# Designing a minibinder for a Bacillaceae VOC family protein

The target is a VOC family protein from Bacillaceae: MKSLLGWDGGFIMVKWDQFEEAVKWYQRHMGWTFIDQFITPVGKKAFFRLPIKTCHAQVTLKSFESDFEHFQELQAPEGNVRLTFDVADLEHTLSYFRKNNIEVSSIDELPDGTKTFDIYAFGGARLTAVHNSQLDGIYPNARLIDFGTAVCTRIGVKNLDDSLEWYNNQLGFQLAERYSESKSALIHAPGSSWGWGEEENIIPIPILLETLSDDAFSDKSNPSARVYFDVRPKEKFVKLHEDLKRAGIETSEIAGNPDSWAGFHFFDLDGNRLNVWTYQM

The starting minibinder is: GEAEIRAELEAAEEERGDLVALAIKAENVHVALKKAGKPKKAKQAVIKKMKKYLKKLKKVKKRIKELKAMLGEEYEDDPSVEDAEEFLKEMEQ

Predicted complex (target, then binder):
Amino acid sequence: MKSLLGWDGGFIMVKWDQFEEAVKWYQRHMGWTFIDQFITPVGKKAFFRLPIKTCHAQVTLKSFESDFEHFQELQAPEGNVRLTFDVADLEHTLSYFRKNNIEVSSIDELPDGTKTFDIYAFGGARLTAVHNSQLDGIYPNARLIDFGTAVCTRIGVKNLDDSLEWYNNQLGFQLAERYSESKSALIHAPGSSWGWGEEENIIPIPILLETLSDDAFSDKSNPSARVYFDVRPKEKFVKLHEDLKRAGIETSEIAGNPDSWAGFHFFDLDGNRLNVWTYQM
Amino acid sequence: GEAEIRAELEAAEEERGDLVALAIKAENVHVALKKAGKPKKAKQAVIKKMKKYLKKLKKVKKRIKELKAMLGEEYEDDPSVEDAEEFLKEMEQ
Repeated sequence: MKSLLGWDGGFIMVKWDQFEEAVKWYQRHMGWTFIDQFITPVGKKAFFRLPIKTCHAQVTLKSFESDFEHFQELQAPEGNVRLTFDVADLEHTLSYFRKNNIEVSSIDELPDGTKTFDIYAFGGARLTAVHNSQLDGIYPNARLIDFGTAVCTRIGVKNLDDSLEWYNNQLGFQLAERYSESKSALIHAPGSSWGWGEEENIIPIPILLETLSDDAFSDKSNPSARVYFDVRPKEKFVKLHEDLKRAGIETSEIAGNPDSWAGFHFFDLDGNRLNVWTYQM
Repeated sequence: GEAEIRAELEAAEEERGDLVALAIKAENVHVALKKAGKPKKAKQAVIKKMKKYLKKLKKVKKRIKELKAMLGEEYEDDPSVEDAEEFLKEMEQ
């Protein structure tokens, strides 16, 4: 039973009136292929195929998912949950971003020595790049090629031991490897099981928990990039929502129709927003 | 009346968007299973779901075309069915 959640990538929030501009921006700068979009009175979504040629990976832009009651739209840094993408040809990729006035952080290293940096994408959305040298020379016109292979999501935490216990107890995410020197740990979330009843189809997905100093956390952050989990069937989705509330975890109301499409979000120990959805069609 | 037809058109467009999202999900799940080297049986289960979504997508797009014709509006075709059919062929290889 332990985890009901399946990691399902993520989505990037964009302001309502900037949606069309954002769609063009990601196509132009990241090499993402537009698949489709739909616009309703309450929401806008655009679906993109990532450039990876050996498989099909996708990401969504959204407008309408806003938590006015839990977050205020402020001039504040993005939060500490970072969707992570593979990049290739590191120096050429960095040069492209800098030439096009796309803000990047300094280069850092993951615990295994893999090079990484943050990108502040359209509207300041904080994303992370991880260099995958196996992709070098293959994607000359792409930038964010695939979700990160070594790490698909990075999450900043205040106390590593407390967070390891919390993610295991509340979500069933299992410790995979601990890095004492960097005060970080790799945990495994289940990959999207698509909820079709086959436990052997669950793929462990690497998430990196990283200890950050207290000054990296702000009550005023409003993250654009949001990690996404699915839960099926409807009964397990509703049960998860009830269990989180019963445990005293700050949890939103369910939005949408659980018989079709519905979602909610909740927060970890350090105010990191996690997003859940279900579908029944 | 016209207001009733427009309401049905809006609901159909929402259903079309939902079906596109589900087809994308099935594609993503299939890709993840393939990358992980999972058995053919697991991938076939996802293919079955994709076929279901494609069938529903074709029906809803046909209905949208009919509703737009009733309103005297042009139907702007899109490649979502053809894209899903192409991917389904790749998934079945």

All structures and binding effects here are computed rather than measured, so they may be mistaken.

## Along the binder's three helices

Q: What does Val20→Lys + Tyr53→Met do to the starting binder?

A: Predicted affinity is about the same, so the starting design remains the parent, the design each variant is built from and compared with. The mutations sit in helices 1 and 2. Neither design can be placed reliably on the target, so there are no contacts to interpret.

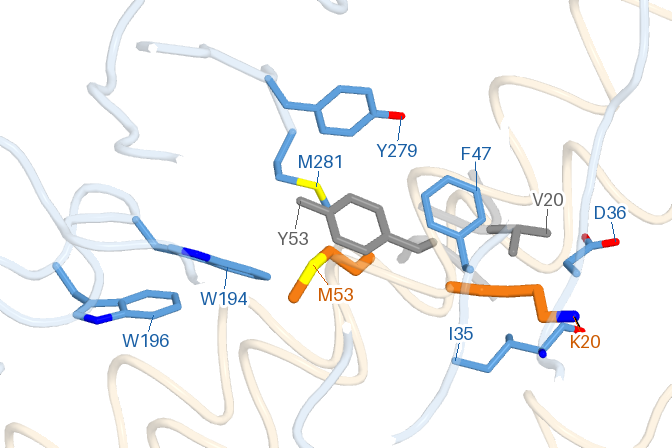
Val20→Lys + Tyr53→Met with target Asp36, Phe47, Trp194 and Tyr279, showing old side chains in gray, new ones in orange and target residues in blue. These views use one predicted model apiece and draw its polar contacts as dashes; a bond that most other predictions lack is treated as absent in the text.

Q: How does Lys52→Ala + Glu90→Lys fare?

A: Predicted affinity is lower. Helix 2 loses a positive charge and helix 3 has a negative one reversed, but with the binding geometry still uncertain, contacts cannot explain the drop.

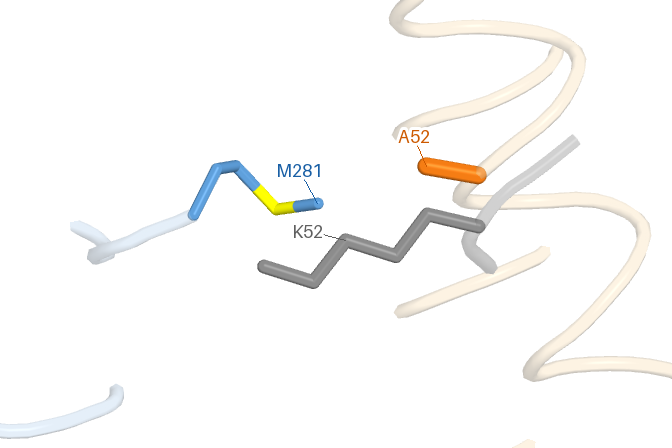
Binder Lys52→Ala with target Met281.

Q: What about Leu22→Phe + Leu33→Tyr + Ser80→Asp?

A: This variant also has lower predicted affinity. It puts two aromatic rings on helix 1 and an acid on helix 3, without settling into a dependable position on the target.

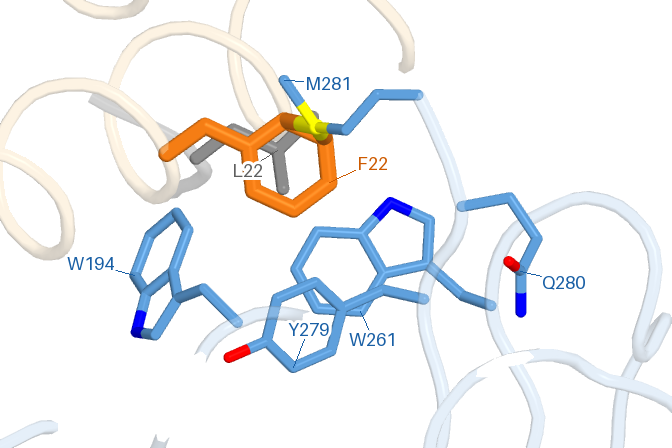
Leu22→Phe with target Trp194, Trp261, Tyr279 and Met281.

Q: What happens with Ile24→Asn + Val31→Leu?

A: Predicted affinity is lower than the parent's. On helix 1, one hydrophobic side chain becomes polar and another grows. The complex remains too uncertain to show which matters.

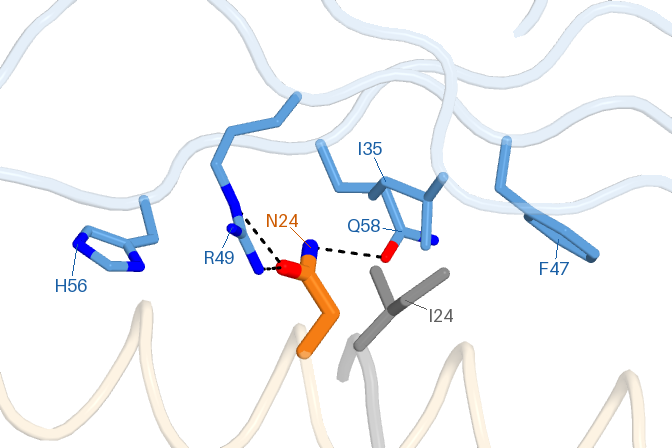
Ile24→Asn with target Ile35, Phe47 and Gln58.

Q: And Glu27→Lys + Val31→Lys?

A: Again the prediction is for lower affinity. The lysines make neighboring turns of helix 1 more positive, but no trustworthy contacts emerge. The starting design is still the parent.

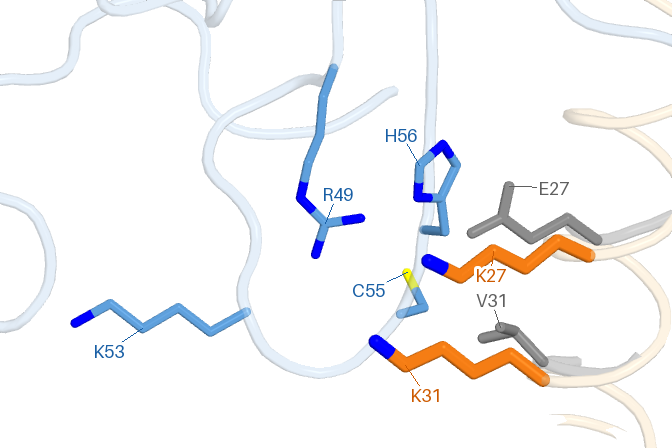
Glu27→Lys + Val31→Lys with target Arg49, Lys53 and His56, the old binder overlaid on the new pose.

Q: What does Asp78→Thr + Asp83→Val do?

A: Predicted affinity is much higher, and this variant becomes the parent. The binder now has a well-defined position. Its Thr78, in the loop before helix 3, rests against target Phe34 and Asp36 and hydrogen-bonds to the latter. Its Val83, in helix 3, meets target Ile35.

Removing two negative charges plausibly suits a strand that presents an acid beside hydrophobic side chains. Threonine can donate a hydrogen bond, while valine offers a nonpolar surface. The mutations arrive together, so neither gets sole credit.

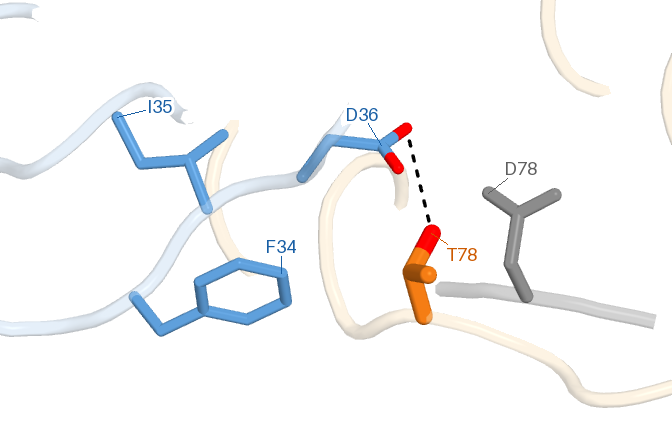
Asp78→Thr with target Phe34, Ile35 and Asp36.

## Helix 1 across the target's strands

Q: How does the new parent respond to Ile24→Met + Glu27→Tyr?

A: Predicted affinity hardly changes, and the parent stays. Binder Ile24 contacts target Ile35, Phe47 and Gln58, of which methionine keeps only Gln58. Binder Glu27 forms salt bridges with target Arg49 and Lys53, whereas tyrosine lies against Lys53 and Ala57.

Elsewhere, binder Asn28 gains a hydrogen bond to target Gln58, and binder Phe87 reaches target Lys53 and Ala57. Binder Lys25 and Lys49 lose hydrogen bonds to target Tyr279 and the Met281 backbone, respectively. The gains and losses may roughly cancel.

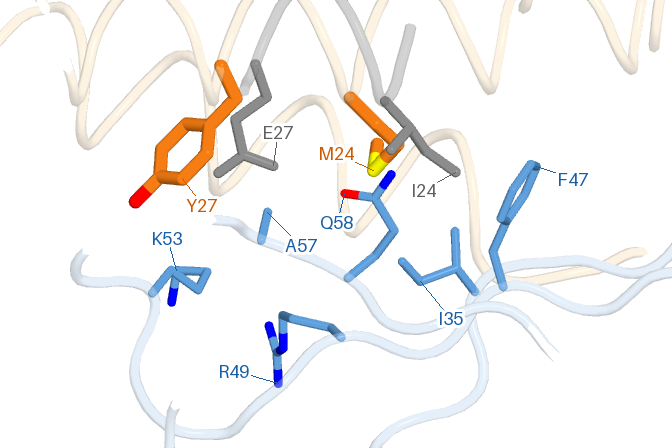
Ile24→Met + Glu27→Tyr with target Ile35, Phe47, Arg49, Lys53 and Gln58.

Q: What comes of Val20→Glu + Glu27→Leu?

A: Predicted affinity is much lower. In the parent, Val20 sits against target Asp36 and Phe47, and Glu27 makes its salt bridges. The variant can no longer be placed reliably. A glutamate beside target Asp36 may be repelled, and leucine cannot form salt bridges. Since the Tyr27 variant tolerates losing those bridges, position 20 is the likelier cause, though it is not tested alone.

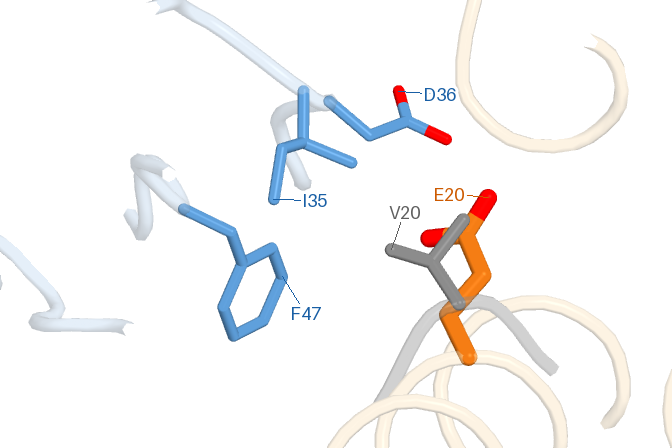
Val20→Glu with target Ile35, Asp36 and Phe47.

## The edges of the interface

Q: What is the effect of Ala36→Lys + Pro79→Asn?

A: The variant has far lower predicted affinity. Near the end of helix 1, binder Ala36 contacts target Ile202, while lysine meets Ile203 instead. Binder loop residue Pro79 fits against target Phe34 and Ile35, which asparagine only grazes. Binder Leu22 also trades target Trp261 and Met281 for Tyr279, which loses its hydrogen bond from binder Lys25. A polar amide may suit the hydrophobic patch less well than proline's ring, but either mutation could be responsible.

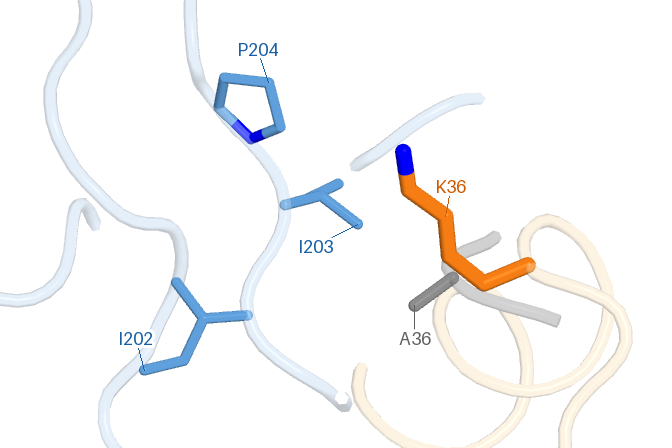
Ala36→Lys with target Ile202, Ile203 and Pro204.

Q: How about Arg16→Met + Leu33→Ile?

A: Here too, predicted affinity is much lower. Binder Arg16, on helix 1, forms a salt bridge with target Asp36 and a hydrogen bond to the backbone of target Gln37. Methionine gives up both and leans on target Phe38. Binder position 33 merely exchanges a faint contact with target Ile202 for one with Trp196, so losing arginine's polar interactions seems the better explanation.

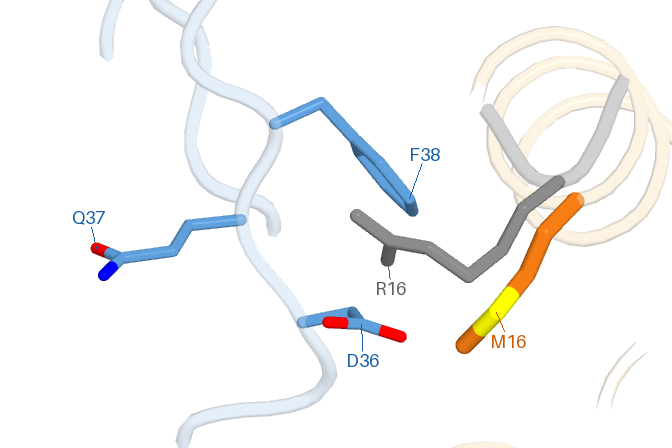
Arg16→Met with target Asp36, Gln37 and Phe38.

## The target's aromatic patch and its surroundings

Q: What does Gly17→Phe + Ala21→Phe + Phe87→Met do?

A: Predicted affinity is higher, and all three mutations carry forward into a new parent. On helix 1, Gly17 only brushes target Phe38, but phenylalanine lies against Phe38, Lys45 and Phe47. Binder position 21 switches from target Trp261 to Phe47, Trp277 and Tyr279. On helix 3, Met87 keeps the contact with target Arg49 that phenylalanine had.

The new rings probably cover aromatic surface that glycine and alanine cannot reach, although no mutation is isolated. The gain comes despite binder Lys25 losing hydrogen bonds to target Ser192 and Tyr279 and a salt bridge with target Asp230.

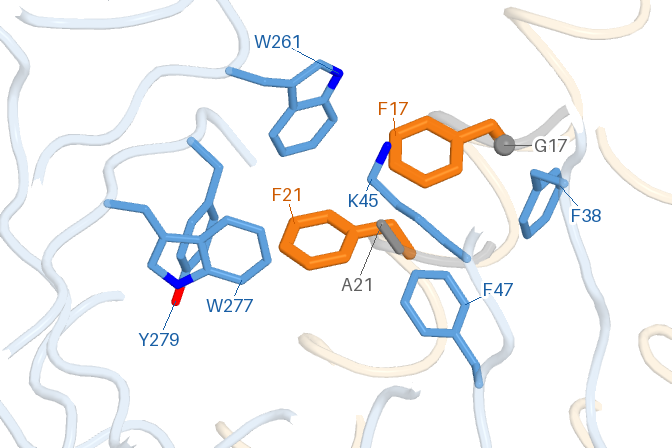
Gly17→Phe + Ala21→Phe with target Phe38, Lys45, Phe47, Trp261, Trp277 and Tyr279.

Q: How does Ile24→Leu + Pro39→Ser + Pro79→Lys compare?

A: Its predicted affinity is lower. Binder Leu24 keeps isoleucine's target partners, Ile35, Phe47 and Gln58, and binder loop position 39 has no lasting contact either way. The clearest change is at binder position 79, where lysine loses target Phe34 and only skims Ile35. That again suggests the proline matters.

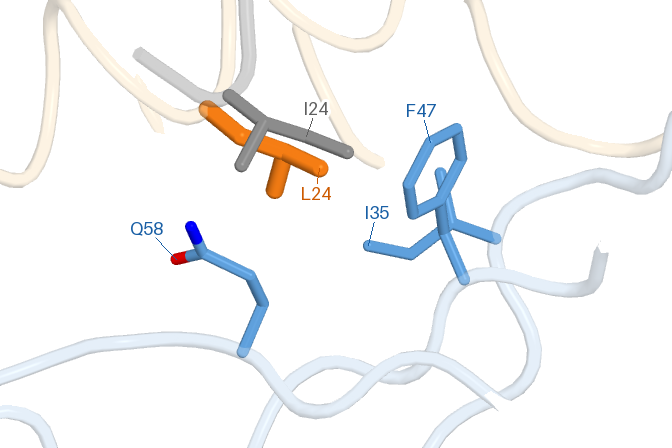
Ile24→Leu with target Ile35, Phe47 and Gln58.

Q: What happens with Lys25→Tyr + Val31→Leu + Pro79→Ile?

A: Affinity is predicted to be lower. Binder Lys25, on helix 1, pairs with target Asp8 and lies along Trp194, Tyr279 and Met281. Tyrosine retains only Trp194. Binder Leu31 contacts target Lys53 as valine does, while binder Ile79 makes only glancing contact with target Thr33, Phe34 and Ile35. The binder also shifts, and its Thr78 leaves target Phe34. Both the missing salt bridge and the looser loop could contribute.

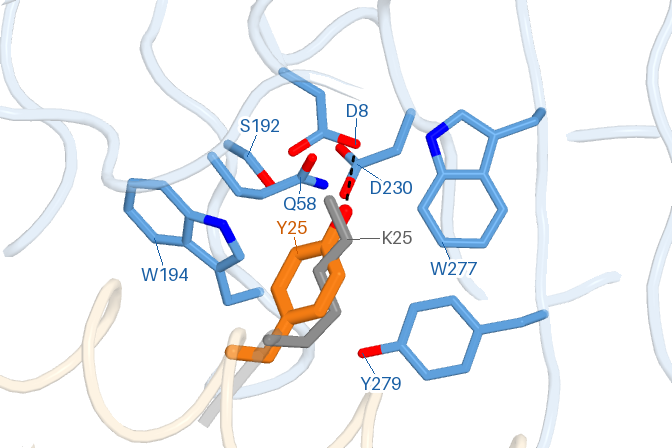
Lys25→Tyr with target Asp8, Trp194 and Tyr279.

Q: What about Leu22→Gly + Glu86→Asp?

A: Predicted affinity is essentially unchanged, and the parent is kept. On helix 1, glycine preserves little of leucine's contact with target Met281. On helix 3, the shorter aspartate loses glutamate's salt bridge with target Arg49. Binder Phe21 and Asn28 also lose contact with target Phe47 and His56, respectively. The contacts do not explain why these losses cost so little.

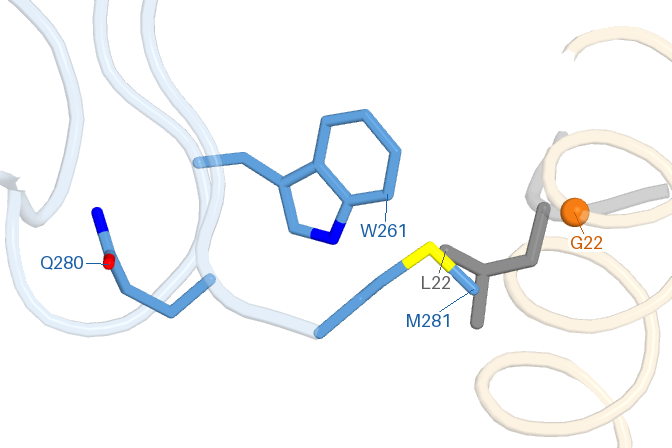
Leu22→Gly with target Trp261, Gln280 and Met281.

## The whole interface

The best design overall carries Gly17→Phe + Ala21→Phe + Asp78→Thr + Asp83→Val + Phe87→Met. It has a confidently modelled interface and much higher predicted affinity than the start.

Its sequence is: GEAEIRAELEAAEEERFDLVFLAIKAENVHVALKKAGKPKKAKQAVIKKMKKYLKKLKKVKKRIKELKAMLGEEYEDTPSVEVAEEMLKEMEQ

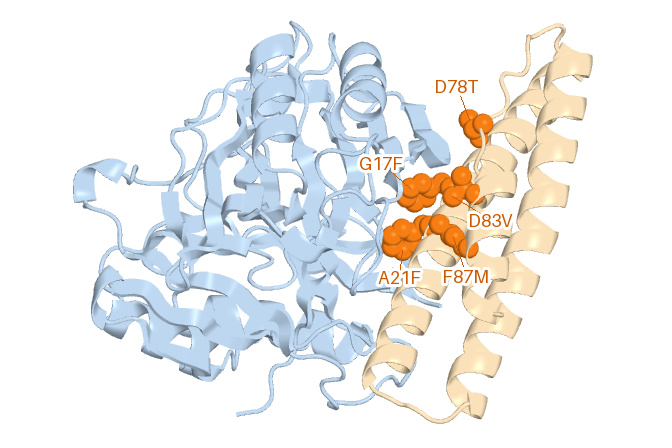
The final complex, with the target pale blue, the binder pale orange and side chains that differ from the start as orange spheres.

The predictions favor a hydrophobic face on binder helix 1, with Phe17, Val20, Phe21 and Ile24 gathered around target Phe47. Complementary charges flank it: binder Arg16 meets target Asp36, binder Lys25 meets target Asp8, and binder Glu27, Glu86 and Glu90 face the target's Arg49 and Lys53 patch. Some variation is tolerated at binder positions 22, 24, 27 and 86.

They also favor uncharged residues beside the target strand from Phe34 to Asp36: hydrogen-bonding Thr78 and Ser80 on the binder, together with nonpolar Pro79 and Val83.

They argue against acids at binder positions 20, 78 and 83, and against replacing Arg16, Lys25 or Pro79. Each warning rests on combined mutations, but the one about Pro79 is the most consistent, since variants with polar, charged and hydrophobic replacements all have lower predicted affinity.